# Fitting a minibinder to a nuclear transport factor 2 family protein

The starting design is an 89-residue minibinder that rests its beta strands against a nuclear transport factor 2 family protein from Actinomycetes. All structures here are computed, and every verdict on binding is a prediction from a modelled interface, not a measurement.

Target sequence: MSYADLIHRFIDAINDTDAVRRRATIEEILTPDCTYTDPEIAVEGHDALDRAFAALQQRIPPGFRFGLTAPVDAHHHQARFFWRFGDPEAGTPAATGSDVAVFADGRIRHLYAFFDAANS

Starting binder: RRRYPIIINPSEKVRNFLLNSPENGIFLIDSVTEDSFVLRILETGETVTVDMSGFSEEAKENARRAREEGLLVRVFALPLGRFVLHAER

A model of the two together, with the target as the first chain:
Amino acid sequence: MSYADLIHRFIDAINDTDAVRRRATIEEILTPDCTYTDPEIAVEGHDALDRAFAALQQRIPPGFRFGLTAPVDAHHHQARFFWRFGDPEAGTPAATGSDVAVFADGRIRHLYAFFDAANS
Amino acid sequence: RRRYPIIINPSEKVRNFLLNSPENGIFLIDSVTEDSFVLRILETGETVTVDMSGFSEEAKENARRAREEGLLVRVFALPLGRFVLHAER
Repeated sequence: MSYADLIHRFIDAINDTDAVRRRATIEEILTPDCTYTDPEIAVEGHDALDRAFAALQQRIPPGFRFGLTAPVDAHHHQARFFWRFGDPEAGTPAATGSDVAVFADGRIRHLYAFFDAANS
Repeated sequence: RRRYPIIINPSEKVRNFLLNSPENGIFLIDSVTEDSFVLRILETGETVTVDMSGFSEEAKENARRAREEGLLVRVFALPLGRFVLHAER
């Protein structure tokens, strides 16, 4: 599975409302010692990440999705990717941002997420 | 399914209104003018005026439709001080 494939699967997991399927994807694509950090949270391990994704699904508008906005940019054992978040049918996203991912053992080990500032 | 999201980066007054509102509260959009609308907490009747003079035409149209159709509105907090006012049929 390529690094780009891992990132696409990660986006599928954060969008997935099926808790069993989401957990299985997390265990497949992320290392057991994975970390995820964004402006609001920092979590470690499959359990904490899965809980964070479940909590996100409880607090976002129904039907809002993350989507990649450019090809994954990967080299050596890291990647950068860009995303939008919002109603996929709306012209304006609710948020945009980017992540850096670090890979180990053919899986994602670390994710660092930044949200873009709103335009004034 | 028709959705009318309104993404706002609110003034401090509007932000405090939203943060102090009931968890999982239901809202209505009342008066809509060219440059503003009123957001009402259904349970308490409390209101705040939201300035929309800088909104996109899509966001302004969504506010008008939500008011016109009398839709119930839920509010979702986003990172960096934004909120989604989500009206849905």

On the binder's fifth strand, Phe76 lies against target Ile60 and Pro61, the Ala77 backbone hydrogen-bonds to target Arg59, and Pro79 meets target Glu40 and Phe115. The sixth strand contributes Arg82, Val84 and His86. Elsewhere, binder Arg3 forms a salt bridge with target Asp87, and binder Glu58 hydrogen-bonds to the target loop at Gly91 and Thr92.

Each variant is made from, and compared with, the best design so far, called the reference. All swaps are in the binder.

## The fifth and sixth strands and the loop between them

The binder bearing p.Arg82Glu is predicted to stick to the target less well than the starting design. Arg82 hydrogen-bonds to the target backbone at Ala94 and Asp116 and leans on Ala118. Glutamate is shorter, oppositely charged and unable to donate such bonds. That may explain the loss, though the variant has no reliable modelled placement to check.

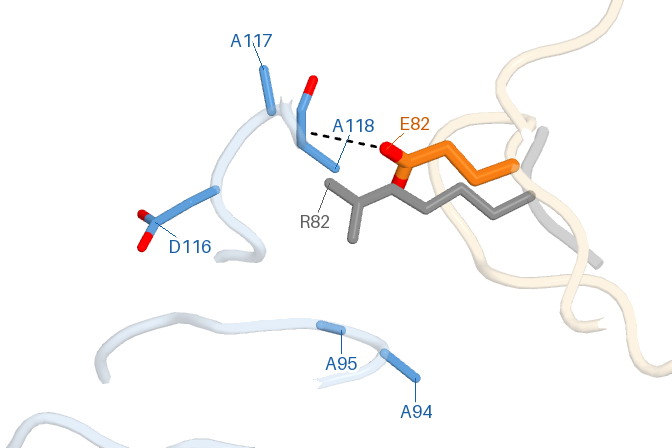
The p.Arg82Glu swap, with the old side chain in gray, the new one in orange, and target residues including Ala94, Asp116 and Ala118 in blue. Dashes in these pictures mark polar contacts in a single prediction; the text counts only contacts that most of the models share.

Pairing p.Pro5Gly with p.Leu80Gly is a predicted loss for binding. Binder Pro5, on the first strand, touches target Phe64, while Leu80, in the loop after the fifth strand, covers target Phe115. Glycine removes nonpolar surface and loosens the backbone at both sites, but the resulting complex is uncertain and either swap could be responsible.

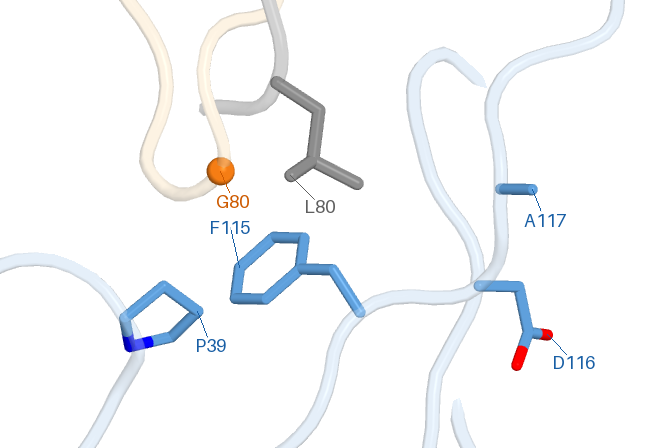
The p.Leu80Gly swap beside target Pro39 and Phe115.

Together, p.Arg82Gln and p.Val84Met make computed binding much weaker. Glutamine removes the charge at binder position 82, and methionine puts a longer chain where compact Val84 fits against target Pro61 and Phe64. No dependable arrangement emerges, and the effects of the swaps cannot be separated.

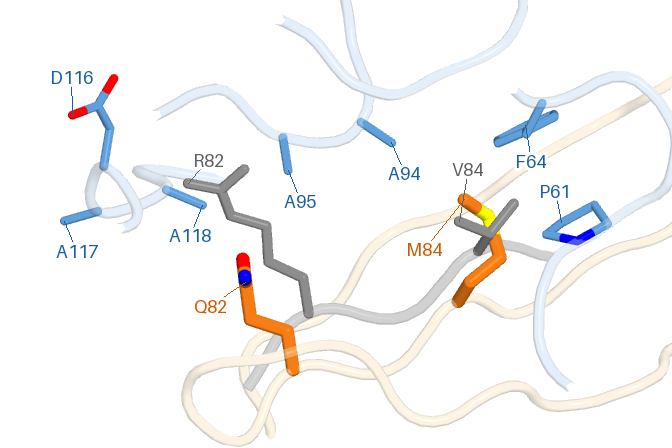
The p.Arg82Gln and p.Val84Met swaps with target Pro61, Phe64, Ala94 and Asp116.

With p.Leu78Trp and p.Pro79His applied, binding is expected to fall sharply. Binder Leu78 originally touches target Ala94, next to Pro79 on the fifth strand. A bulky indole beside a polar imidazole may fit this stretch poorly, although the new side chains cannot be placed with confidence. The starting design remains the reference.

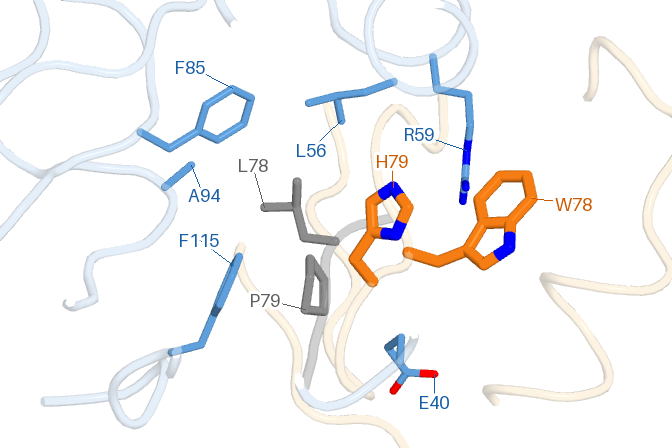
The p.Leu78Trp and p.Pro79His swaps among target Glu40, Phe85, Ala94 and Phe115.

The binder carrying p.Pro79Phe is predicted to hold the target better, and it becomes the reference. Where proline meets target Glu40 and Phe115, phenylalanine reaches a hydrophobic cluster of Leu56, Phe66, Phe85 and Phe115. Burying a ring among these side chains is the likely benefit. Its neighbors adjust too: binder Phe76 picks up target Pro62, and binder Leu78 gains contact with target Ile60 and a backbone hydrogen bond to Arg59.

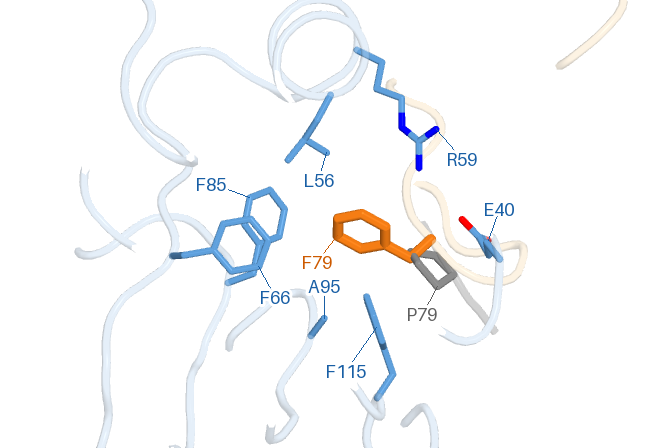
The p.Pro79Phe swap with target Leu56, Phe66, Phe85 and Phe115.

Combining p.Phe79Pro with p.Leu80Gly is a large loss for modelled binding. Proline falls back to target Glu40 and Phe115, and the neighboring gains disappear. In the reference, binder Leu80 lies against target Pro39, Glu40 and Phe115, with a backbone hydrogen bond to Glu40, whereas glycine only grazes Glu40. Both swaps shed contacts, so both may contribute.

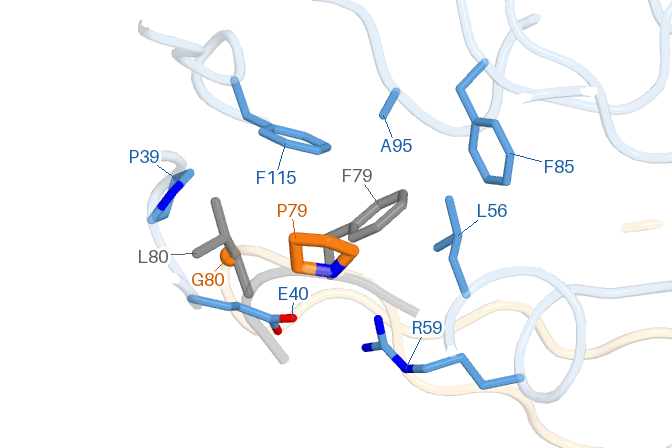
The p.Phe79Pro and p.Leu80Gly swaps near target Pro39, Glu40, Phe85 and Phe115.

## Along the target's Ile60 loop and nearby strands

The swap p.Phe76Met makes predicted binding far weaker. The binder's Phe76 ring spans target Ile60, Pro61 and Pro62, while the methionine variant finds no trustworthy position on the target. Aromatic faces stack well on proline rings, and a flexible chain is probably a poor substitute even though it is hydrophobic.

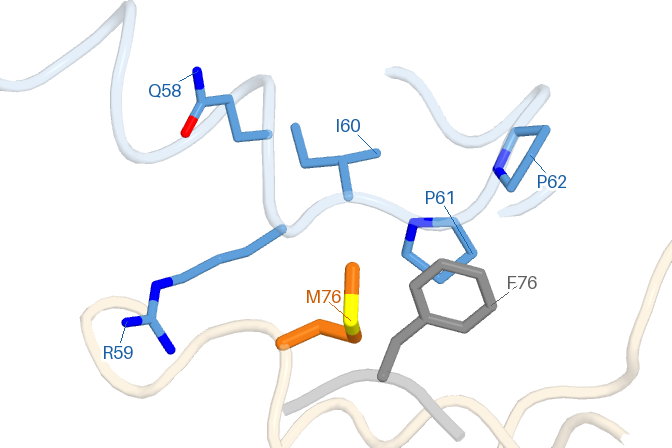
The p.Phe76Met swap beside target Ile60, Pro61 and Pro62.

With p.Pro5Asn and p.Phe76Tyr applied, binding is predicted to improve, and both swaps join Phe79 in the reference. Binder Pro5 by now only brushes target Phe64 and Ala90, whereas asparagine settles against Phe64. Tyrosine keeps a ring on target Ile60 and Pro61 but loses Pro62 in this model, and binder His86 lets go of target Pro61. This comparison alone cannot say which swap helps.

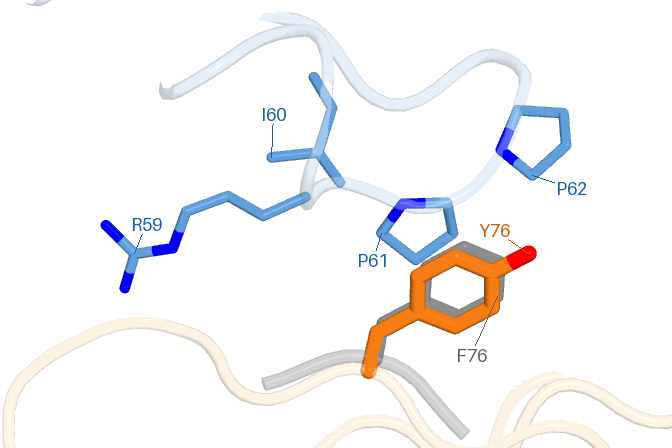
The p.Phe76Tyr swap alongside target Arg59, Ile60, Pro61 and Pro62.

The binder bearing p.Tyr76Trp and p.Phe79Pro is expected to stick far less well than the reference. Tryptophan retains target Ile60 and Pro61 and adds a hydrogen bond to the Arg59 backbone. Proline, however, gives up target Leu56, Phe66 and Phe85, and binder Leu78 and Leu80 lose their backbone bonds to the target. The vacated cluster is the likelier cause, though tryptophan is not tested alone.

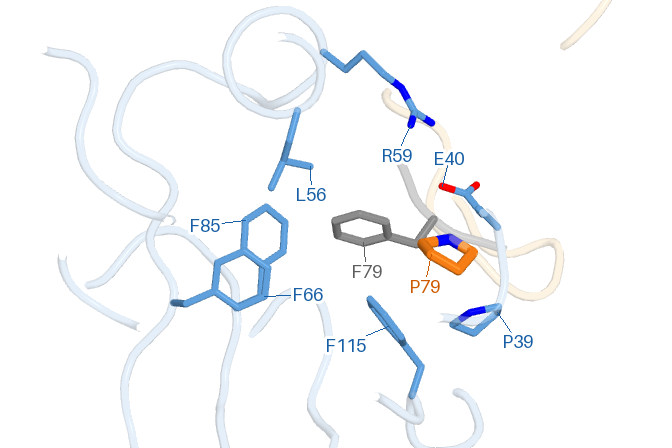
The p.Phe79Pro swap with target Glu40, Leu56, Phe66, Phe85 and Phe115.

The pair p.Leu80Arg and p.Arg82Lys is roughly binding-neutral in the prediction, so the reference stands. Of leucine's target partners, binder Arg80 keeps only Phe115, while Lys82 keeps the bond to the target's Ala94 backbone but loses Asp116 and Ala118. The thinner contacts do not readily explain the tie. Perhaps a long side chain at 80 and a positive hydrogen-bond donor at 82 preserve enough.

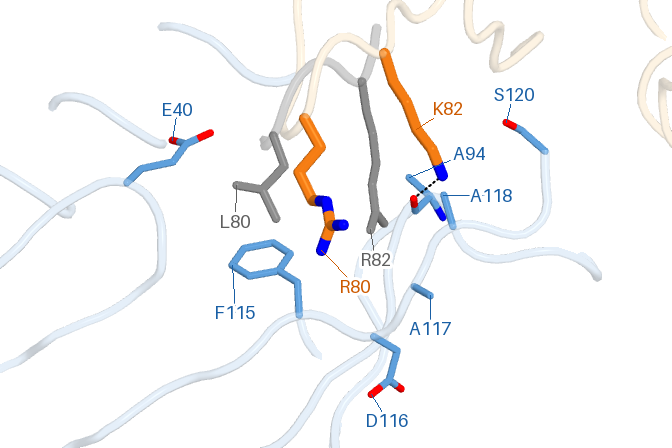
The p.Leu80Arg and p.Arg82Lys swaps near target Glu40, Ala94, Phe115 and Asp116.

On its own, p.Val84Phe makes modelled binding much weaker. Valine on the sixth strand touches target Pro61 and Phe64, but phenylalanine retains only Phe64. Binder Asn5 also loses target Phe64, and binder Leu78 parts from target Ile60 and Phe85. The spread of these losses suggests that the ring is too large and disturbs how the binder sits.

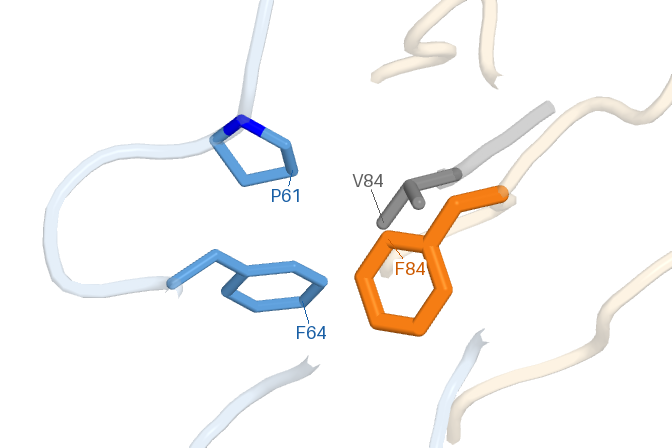
The p.Val84Phe swap beside target Pro61 and Phe64.

With p.Tyr76Phe applied, predicted binding is about maintained, and Tyr76 stays. Either ring rests on target Ile60 and Pro61, so the hydroxyl appears to add little. Because this variant keeps binder Asn5, it points to p.Pro5Asn as the more useful half of the earlier pair.

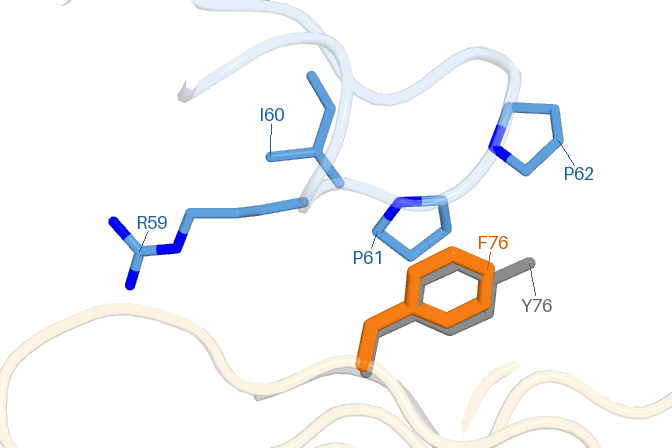
The p.Tyr76Phe swap with target Ile60, Pro61 and Pro62.

The binder bearing p.Leu78Glu and p.Arg82Val is predicted to hold on far worse than the reference. Glu78 keeps the backbone bond to target Arg59 but loses leucine's nonpolar contacts with Ile60 and Phe85. Val82, whose side chain cannot hydrogen-bond, merely skims target Ala94 and Ala118. A charge near hydrophobic surface and the loss of a donor could each be costly.

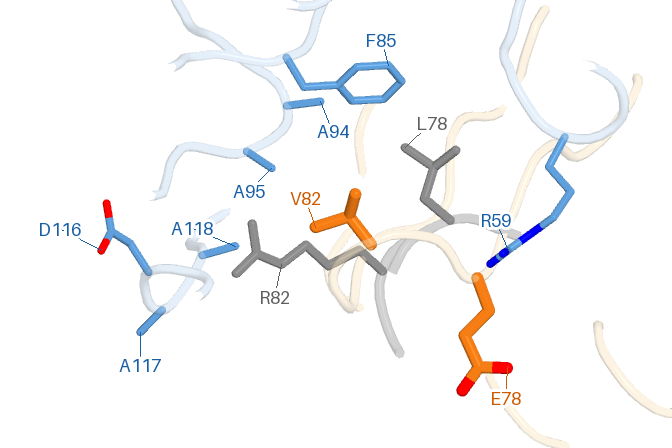
The p.Leu78Glu and p.Arg82Val swaps among target Arg59, Phe85, Ala94 and Ala118.

## The outskirts of the interface

Combining p.Glu69Lys with p.Arg89Ala is a predicted gain for binding, and both swaps enter the reference. Binder position 69 lies in the second helix and position 89 ends the chain. Neither has a lasting contact with the target before or after, so the contacts do not explain this result.

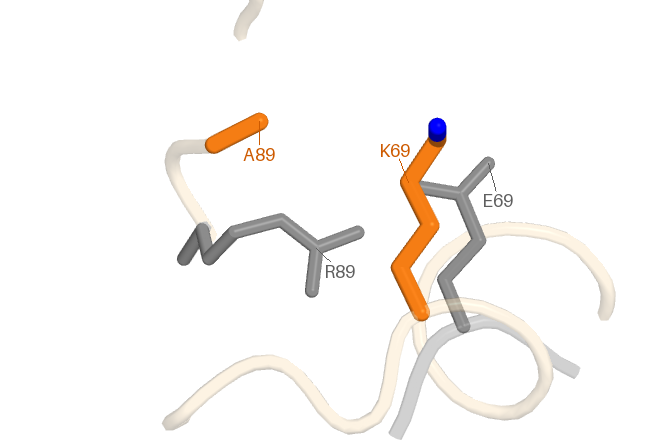
The p.Glu69Lys and p.Arg89Ala swaps, with no target residue near enough to be drawn.

The swap p.His86Gln makes little difference to computed binding and is not kept. Histidine on the sixth strand leans on target Pro62, while glutamine hydrogen-bonds to that residue's backbone. The new bond may offset lost packing, which includes binder Leu78 against target Ile60 and binder Leu80 against target Glu40.

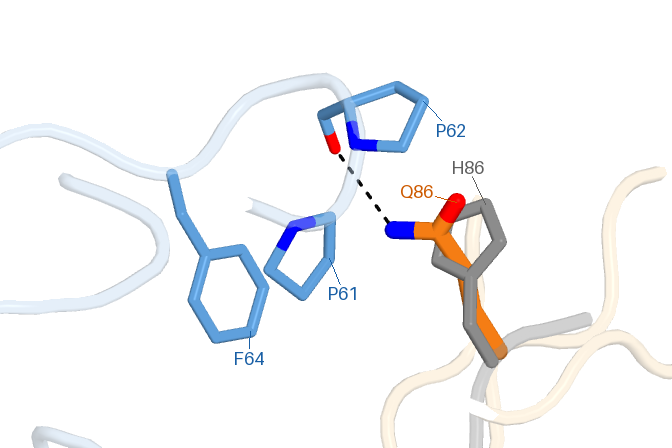
The p.His86Gln swap near target Pro61, Pro62 and Phe64.

## The target's phenylalanines and prolines

With p.Asn5Gly and p.Leu80Phe applied, binding is expected to weaken. Phe80 preserves leucine's contacts with target Pro39, Glu40 and Phe115, whereas Gly5 loses target Phe64. Binder Phe79 also slips off target Phe66, and gains elsewhere, including a salt bridge from binder Arg3 to target Asp87, apparently fail to compensate. Either the missing side chain at 5 or the extra bulk at 80 could be responsible.

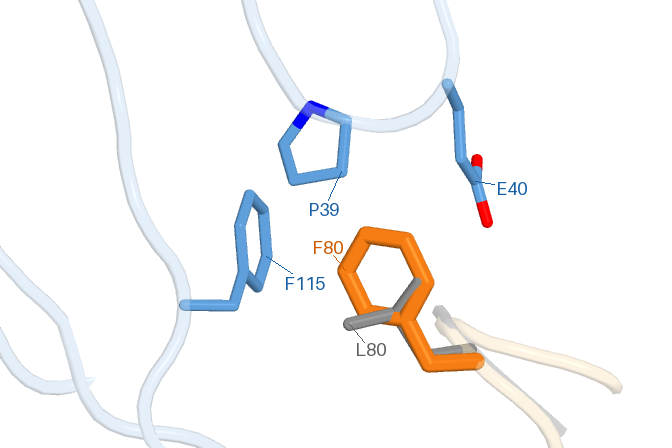
The p.Leu80Phe swap beside target Pro39, Glu40 and Phe115.

The binder carrying p.Asn9Asp and p.Phe79Leu is predicted to stick less well than the reference. Binder position 9, in a loop, hardly reaches target Ala118 with either residue. Leu79, like proline before it, meets target Glu40 and Phe115 while missing Leu56, Phe66 and Phe85. This suggests that hydrophobicity without the ring's reach is insufficient, although the added charge at 9 may also matter.

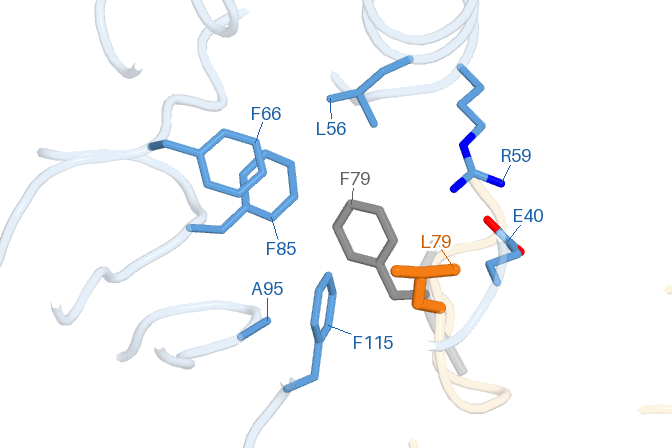
The p.Phe79Leu swap with target Glu40, Leu56, Phe66, Phe85 and Phe115.

Repeated on the current reference, p.Tyr76Phe is about neutral for predicted binding, and tyrosine is retained. Both rings cover target Ile60, Pro61 and Pro62, supporting the idea that this loop responds to the aromatic face more than to the hydroxyl.

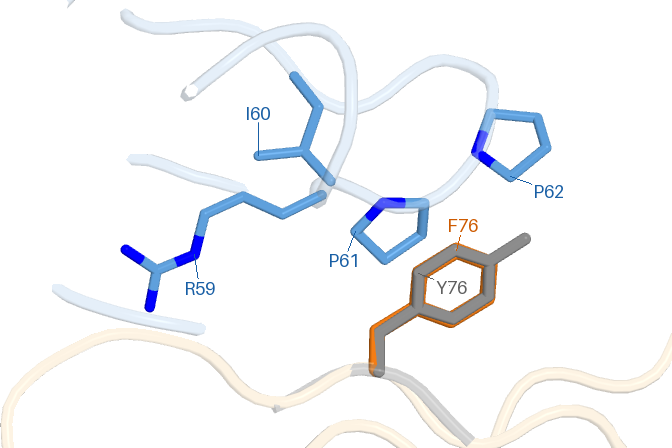
The p.Tyr76Phe swap alongside target Arg59, Ile60, Pro61 and Pro62.

## The interface as a whole

The best design carries p.Pro5Asn, p.Glu69Lys, p.Phe76Tyr, p.Pro79Phe and p.Arg89Ala. It is predicted to bind far better than the starting design, and its interface is modelled with confidence.

Its sequence: RRRYNIIINPSEKVRNFLLNSPENGIFLIDSVTEDSFVLRILETGETVTVDMSGFSEEAKENARRAREKGLLVRVYALFLGRFVLHAEA

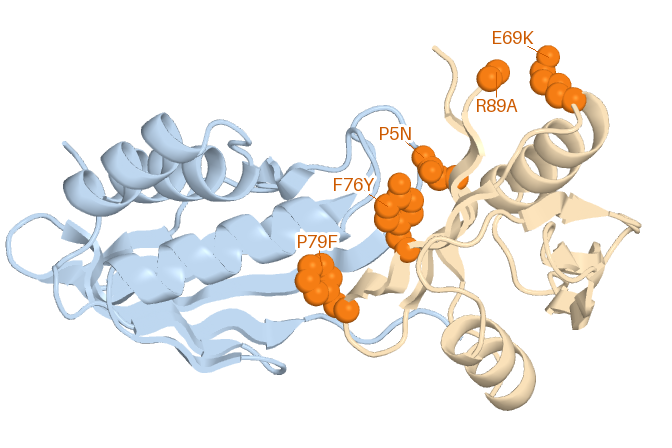
The whole final complex, with the target in pale blue, the binder in pale orange and the side chains that differ from the start as orange spheres.

The predictions favor a binder whose fifth strand presents aromatic rings at positions 76 and 79. Phenylalanine at 79, the only swap to improve modelled binding by itself, reaches the target's Leu56, Phe66, Phe85 and Phe115 cluster. At 76, phenylalanine and tyrosine suit the target's Ile60 and Pro61 about equally. Leucines at 78 and 80 add nonpolar packing, while backbone hydrogen bonds tie this stretch to target Arg59 and Glu40.

Around that core, the predictions favor a compact valine at binder position 84 and a long, positive donor at 82 for the target backbone. Asparagine at 5 probably helps against target Phe64, and position 86 accepts histidine or glutamine. Binder Lys69 and Ala89 are favored as a pair, for no evident structural reason.

The clearest things to avoid are methionine at 76, glutamate at 82 and phenylalanine at 84, each of which lowers predicted binding alone. Paired swaps also argue, less directly, against glycine at 5 or 80, glutamate or tryptophan at 78, and giving up the phenyl ring at 79.